Engineer: A tyrosine sits in a loop near the start of our target, the NifU N-terminal domain of a Sulfurovum iron-sulfur cluster assembly protein. What surrounds it?

Target: MIEVKDFKTHGYNVTNEQAGMLNEHYHNPKNRWALQEYNARGIGRNPSNYGQFDLFLLIDDQGSIENVGYEFNGCPTISFVASIYTEEMKGTSLEEALKTAQVSLEEMAAQDNCEECTQMILLAFLGAYENYQNRKNNIDEEYGLKMIENNPSFANQTCG

Starting binder, an 87-residue minibinder: GKFRFREYLQNPGFQELVPIAGILASQEEISDEDLASLARRAREKFGDDVEVEDVLLVLYVVVDEEELEEVERQLRRVVAEIEREEQ

The predicted pose of the binder on its target:
């Protein structure tokens, strides 16, 4: 195995251990399947390249994310980003996950970060959150849809 | 330690270069021209002081462990050639 030194770019160091964890997520992604049992579903969509990320959540009676699953097409790297994101949110409260998604999109916009794969993932969560609330309010909605052009955090940005 | 989602978002090198490297890694063969393009893009975006090791770390995310040693040799050869041509 080649030892790769810490990645020294603007921001933070990435160690060999961290790079190996990313490699593992890339080749063996976690949570990559549609759930049979779920009570929230969201879709993030990029009409420019027909990319789509489909997110399924099972929220328990305490408001925690008990299980997560996803399917997607497009972006070759979306699998490892989705794997990290969904594994981290499992077991957290839905409200904590919402705050993470909102802050993440705001930070991407503030940094002019237009990475579309990550945008689709975060938008899918926002769609799932709204879908969950709608289902709880007896609104018959199969999934919540969010499109990249409809993300207010990027309203003044040109991506790609 | 786990590599957290927010840490990925705070490293623009990974966010820009990893998707490109992933496309290259999905091909049956990574050409010298592909690696040269990746290396030039990294230097263009982040400055001429970007080292081979920085580009290799990006490739390490997407390349199978069995291929990494060969990809490193190929990348070092390609970068050395770029540097000779620019001098």
């Amino acid at each position: 195995m080649i030892e790769v030194k810490d990645f020294k770019t603007h921001g933070y160091n990435v160690t060999n251990e961290q790079a190996g964890m990313l490699n593992e997520h890339y080749h063996n992604p976690k949570n990559r399947w549609a759930l049979q049992e779920y009570n929230a579903r969201g879709i993030g969509r990029n009409p420019s390249n027909y990319g789509q990320f489909d997110l399924f959540l099972l929220i328990d009676d305490q408001g925690s994310i008990e299980n997560v699953g996803y399917e997607f097409n497009g972006c070759p790297t979306i699998s490892f980003v989705a794997s990290i994101y969904t594994e981290e949110m499992k077991g957290t409260s839905l409200e904590e996950a919402l705050k993470t998604a909102q802050v993440s999109l705001e930070e991407m916009a503030a940094q002019d970060n237009c990475e579309e794969c990550t945008q689709m993932i975060l938008l899918a969560f926002l769609g799932a959150y709204e879908n969950y609330q709608n289902r709880k309010n007896n609104i018959d909605e199969e999934y919540g849809l969010k499109m990249i052009e409809n993300n207010p955090s990027f309203a003044n940005q040109t991506c790609g | 330690g786990k590599f957290r989602f927010r840490e990925y978002l705070q490293n623009p090198g990974f966010q820009e270069l990893v998707p490109i490297a992933g496309i290259l890694a999905s091909q049956e063969e990574i050409s010298d021209e592909d690696l040269a393009s990746l290396a030039r893009r990294a230097r263009e975006k982040f400055g001429d002081d970007v080292e081979v090791e920085d580009v290799l770390l990006v490739l390490y995310v997407v390349v199978d462990e069995e291929e990494l040693e060969e990809v490193e040799r190929q990348l070092r050869r390609v970068v050395a050639e770029i540097e000779r041509e620019e001098q």

Analyst: That is target Y12, in a loop with F7, T9 and V14. The site continues over helices carrying L22, N23, Y26, F80 and Y85. All structures and outcomes here are computed predictions, and real binding may differ.

Engineer: What do the binder substitutions N11->M and E16->S do?

Analyst: They give a large predicted gain and become the baseline. Loop residue N11 only grazes target Y12 and V14, whereas methionine packs against both, plausibly a better match for these nonpolar surfaces. Position 16, in helix 2, has no steady contact either way, though its contribution cannot be separated.

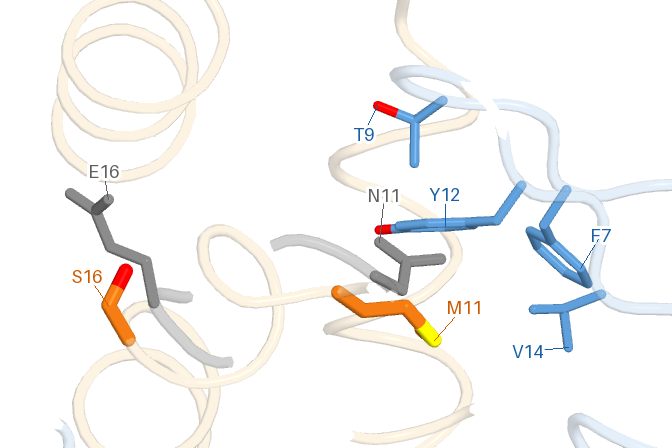
N11->M and E16->S near target Y12 and V14, with old side chains gray, new ones orange and target residues blue. Each close-up shows one of several predicted models, with close polar atoms joined by dashes; only those that persist from model to model count as bonds in the text.

Engineer: And M11->N with V61->I?

Analyst: Computed binding goes down sharply. Asparagine trades the methionine's packing for a hydrogen bond to the target Y12 backbone. In helix 4, isoleucine keeps target L22 and N23 but loses Y26, F80 and a backbone hydrogen bond to H27. Either change could be responsible.

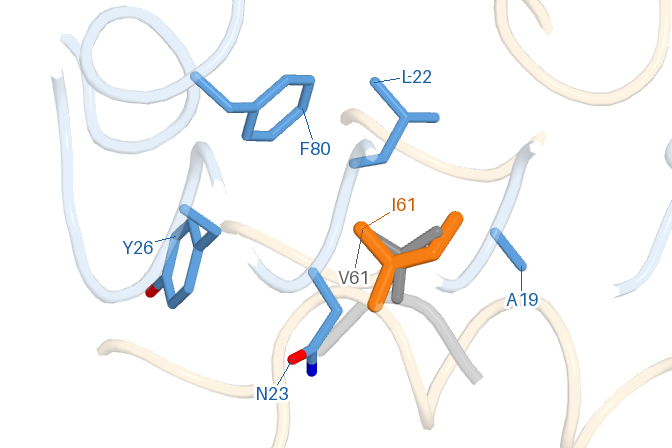
V61->I beside target L22, N23, Y26 and F80.

Engineer: How about K2->M and Y60->L?

Analyst: This variant is far inferior by the score. Methionine in the binder's opening loop finds new packing around target Y85 and M89, but neighboring F3 loses target Q18 and L22. In helix 4, leucine lacks the tyrosine's contact with target F7. The new contacts apparently do not repay those lost.

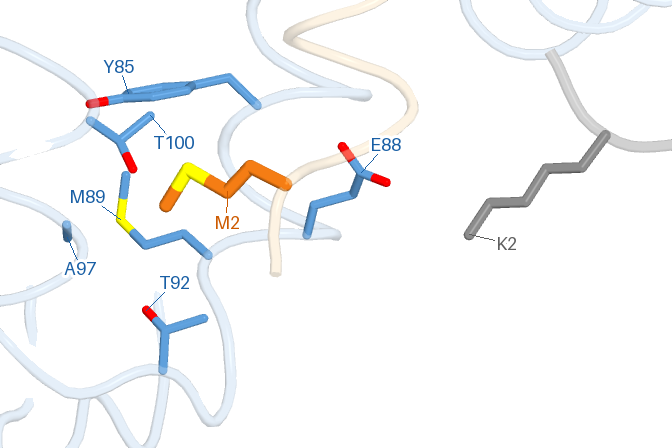
K2->M near target Y85, E88 and M89, with the old binder laid onto the new pose.

Engineer: What about G1->P, D54->E and V55->I?

Analyst: Predicted affinity is much lower. Proline loses the terminal glycine's backbone hydrogen bond to target E17, and position 55 still makes no steady contact. In helix 4, the longer glutamate keeps the bond to target T9 and adds F7, H10 and Y12. Binder contacts with target F80, I84 and Y26 slip, but the cause of so large a loss is unclear.

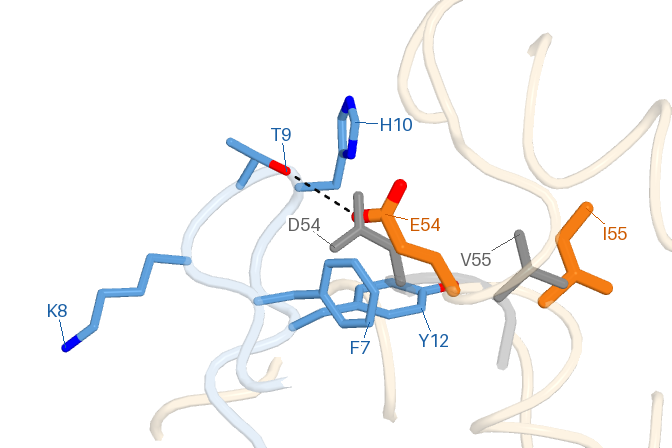
D54->E and V55->I near target F7, T9, H10 and Y12.

Engineer: Suppose we take R6->L, P19->K and L56->Q.

Analyst: They are predicted to weaken binding greatly. In helix 1, leucine packs against target V103 and E107 but cannot keep arginine's salt bridge to E107. Binder Q10 also loses its hydrogen bonds. K19 swaps packing on target T77 for a salt bridge to E115, and Q56 settles against target F7, evidently without compensating.

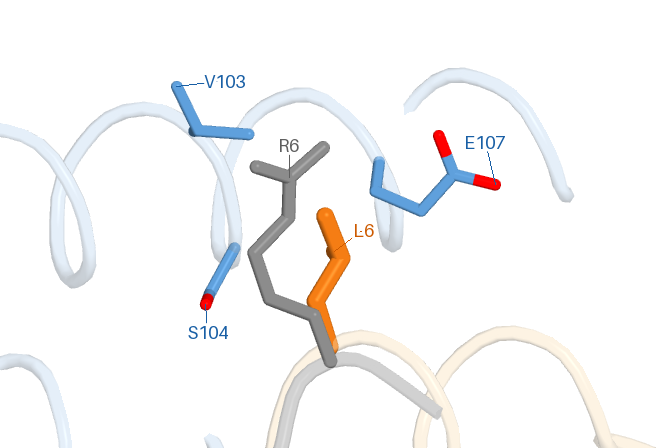
R6->L beside target V103, S104 and E107.

Engineer: And L57->T with V62->M, both in helix 4?

Analyst: That is a predicted loss. Threonine still touches target F7 and V14, though it offers them less nonpolar surface. Methionine stays on target Y26, but the backbone hydrogen bond to H27 disappears.

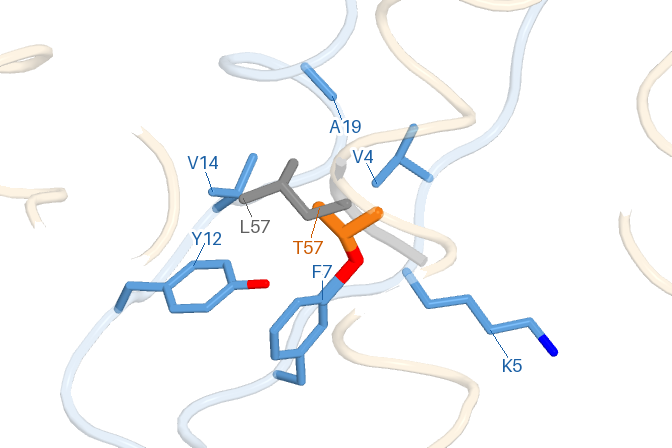
L57->T beside target F7, Y12, V14 and A19.

Engineer: How do F5->L and F46->M fare?

Analyst: Computed binding goes up, and both join the baseline. In helix 1, leucine keeps target Y85, L122 and the backbone bond to E88, while giving up I84 and T118. M46, in helix 3, preserves the contacts with target H10. Binder K2 gains hydrogen bonds to the target backbone at E87 and K90, so the smaller leucine may let this end seat better.

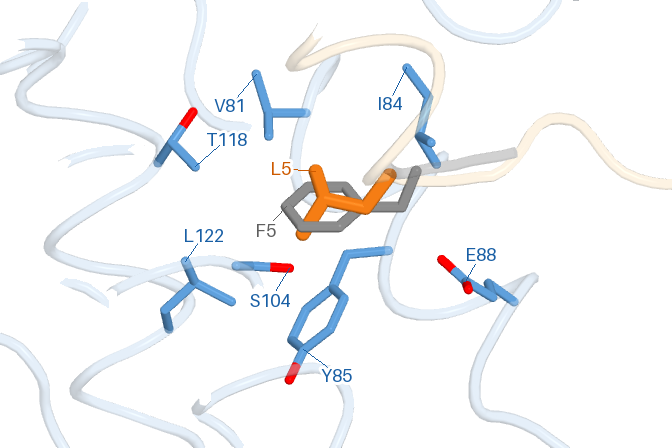
F5->L among target I84, Y85, E88, T118 and L122.

Engineer: What happens with Y8->L, P19->E and E28->P?

Analyst: Predicted affinity is higher, so all three carry forward. Leucine in helix 1 retains only target V81 of the tyrosine's F80, V81 and I84. Glutamate in helix 2 adds target P76 to T77, and loop position 28 makes no steady contact. Binder P12 now packs and hydrogen-bonds with target Y12, suggesting a small rearrangement that no single substitution can claim.

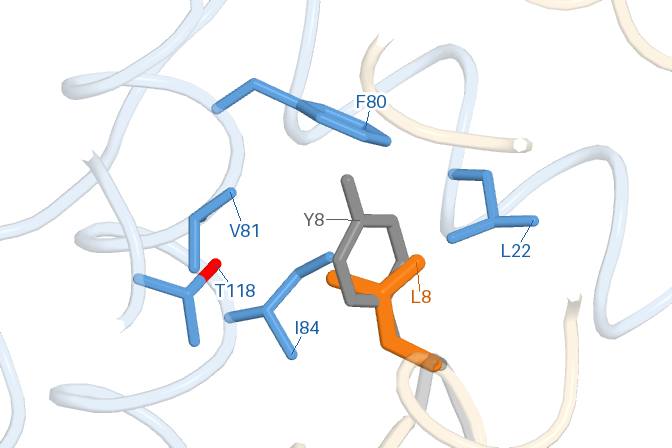
Y8->L beside target F80, V81 and I84.

Engineer: And E7->N with Y60->H?

Analyst: A large predicted loss follows. Binder position 7, in helix 1, has almost no contact to lose. Histidine keeps target A19 and the backbone bond to N23 but, like leucine earlier, misses F7. Tyrosine's larger ring may be needed to reach it.

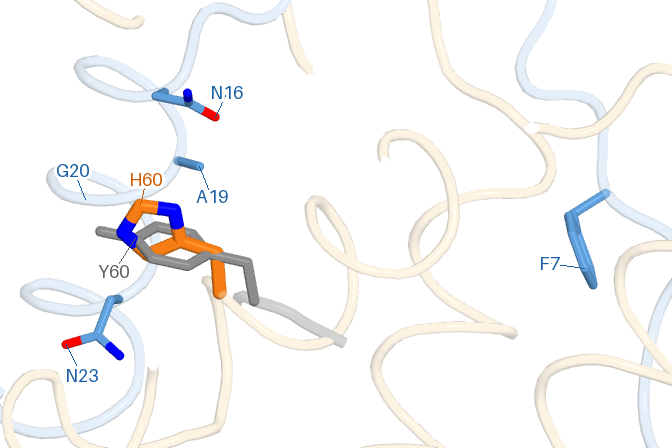
Y60->H beside target F7, A19 and N23.

Engineer: What about M11->V and D54->T?

Analyst: The pair is predicted to weaken binding substantially. Valine still packs against target Y12 and V14. Threonine, however, loses all of the aspartate's steady contacts, including hydrogen bonds to target T9 and the Y12 backbone, making it the likelier cause.

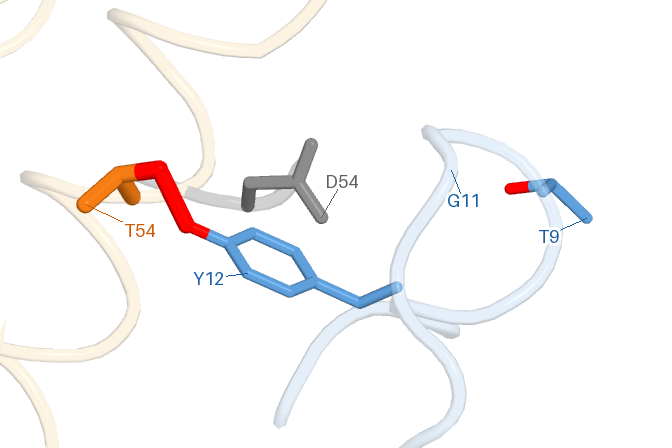
D54->T near target T9, G11 and Y12.

Engineer: How does R4->I with V62->W compare?

Analyst: It is far inferior by the score. Loop position 4 packs against target E88 either way, although isoleucine removes a positive charge beside that acid. Tryptophan stays on target Y26 but loses the H27 backbone bond, as methionine did. Larger side chains may push the binder backbone away here.

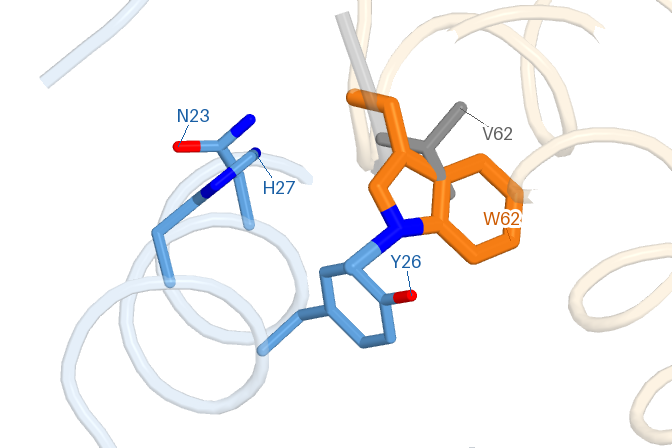
V62->W beside target N23, Y26 and H27.

Engineer: And S16->Q, L57->F and E65->A?

Analyst: Computed binding goes down. S16 hydrogen-bonds to target E115 in this baseline, while glutamine scarcely reaches it. Alanine, in helix 5, loses target I2. Phenylalanine adds target T9 and L22, yet binder D54 loses its hold on Y12, possibly through crowding.

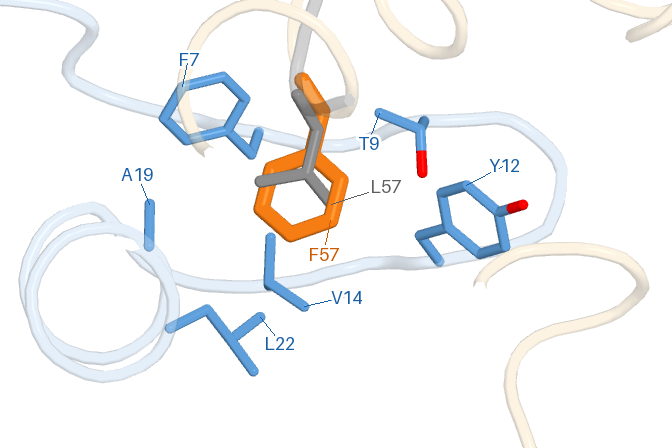
L57->F among target F7, T9, Y12, V14 and L22.

Engineer: What do F14->Y and Q15->Y do in helix 2?

Analyst: Predicted affinity is far lower. Binder F14 packs against target Y12, L22 and F80, but tyrosine there has no steady contact, perhaps because its hydroxyl suits that nonpolar space poorly. Y15 reaches target F80 while losing V81, E115 and glutamine's hydrogen bond to T118.

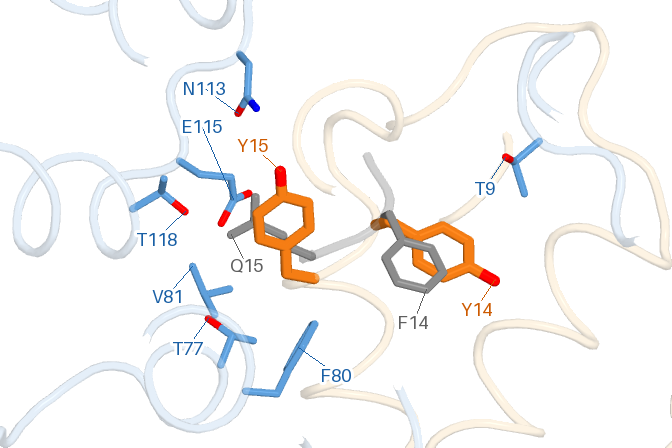
F14->Y and Q15->Y near target F80, V81, E115 and T118.

Engineer: How about F3->S, L8->M and V61->T?

Analyst: They bring a steep predicted loss. Serine exchanges the ring's packing on target Q18, M21 and L22 for a hydrogen bond to E88. Methionine shifts from target V81 to L22 and I84. Threonine keeps the backbone bonds but, like isoleucine, loses target Y26 and F80, hinting that both size and nonpolar character matter at 61.

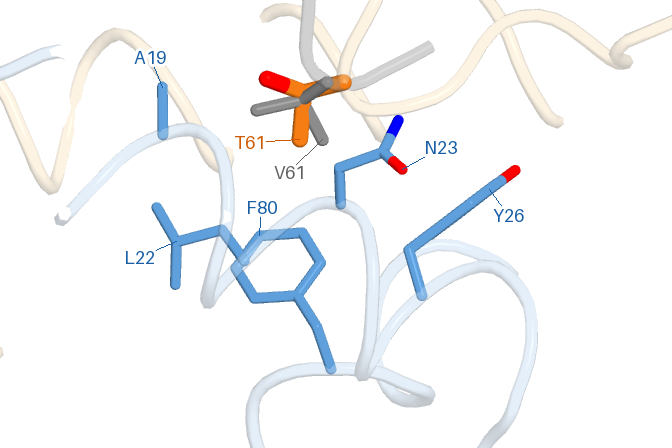
V61->T beside target L22, N23, Y26 and F80.

Engineer: And G22->L with E53->K?

Analyst: That variant is inferior by the score. Leucine in helix 2 packs against target Y26 and P76, and lysine in helix 4 hydrogen-bonds to the target D6 backbone. Meanwhile, binder V18 loses target F80, E19 loses P76 and E51 loses its bond to H10, so the added contacts may displace existing ones.

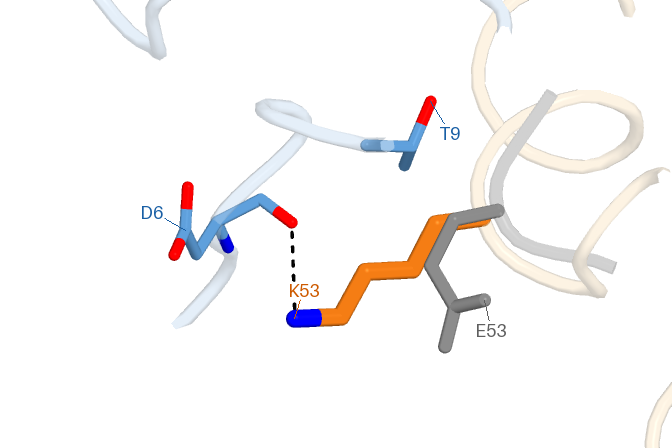
E53->K beside target D6 and T9.

Engineer: Which design is best overall?

Analyst: The one carrying N11->M, E16->S, F5->L, F46->M, Y8->L, P19->E and E28->P. Its predicted affinity is far above the starting binder's, and its interface is modelled confidently.

Final binder: GKFRLRELLQMPGFQSLVEIAGILASQPEISDEDLASLARRAREKMGDDVEVEDVLLVLYVVVDEEELEEVERQLRRVVAEIEREEQ

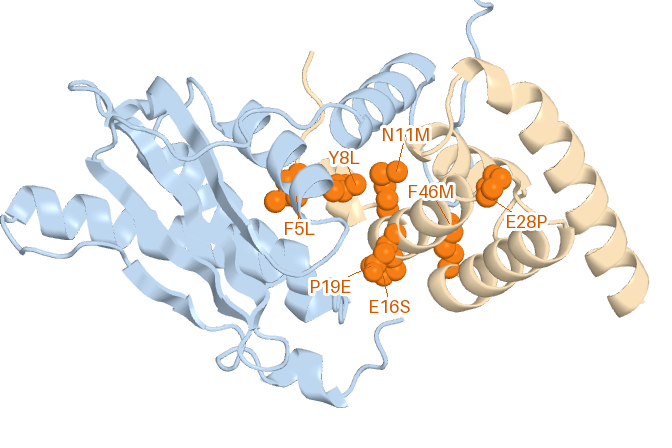
The final complex, with the target pale blue, the binder pale orange and side chains that differ from the start as orange spheres.

Engineer: So what does this target want from a binder?

Analyst: The predictions favor closely fitted nonpolar side chains, though grouped substitutions make each preference an inference. Binder M11 and L57 cover target Y12 and V14, while F3, F14 and V61 gather around target L22. Binder Y60 reaches target F7, and leucines at 5 and 8 suffice against target Y85 and V81.

They also favor particular polar links: binder R6 to target E107, Q15 to T118, S16 to E115, D54 to T9 and Y12, and the backbone of 60 to 62 to N23 and H27. They argue against extra bulk at binder positions 61 and 62, smaller side chains at 60, hydroxyls at 3, 14 and 61, and new contacts that come at the expense of established ones.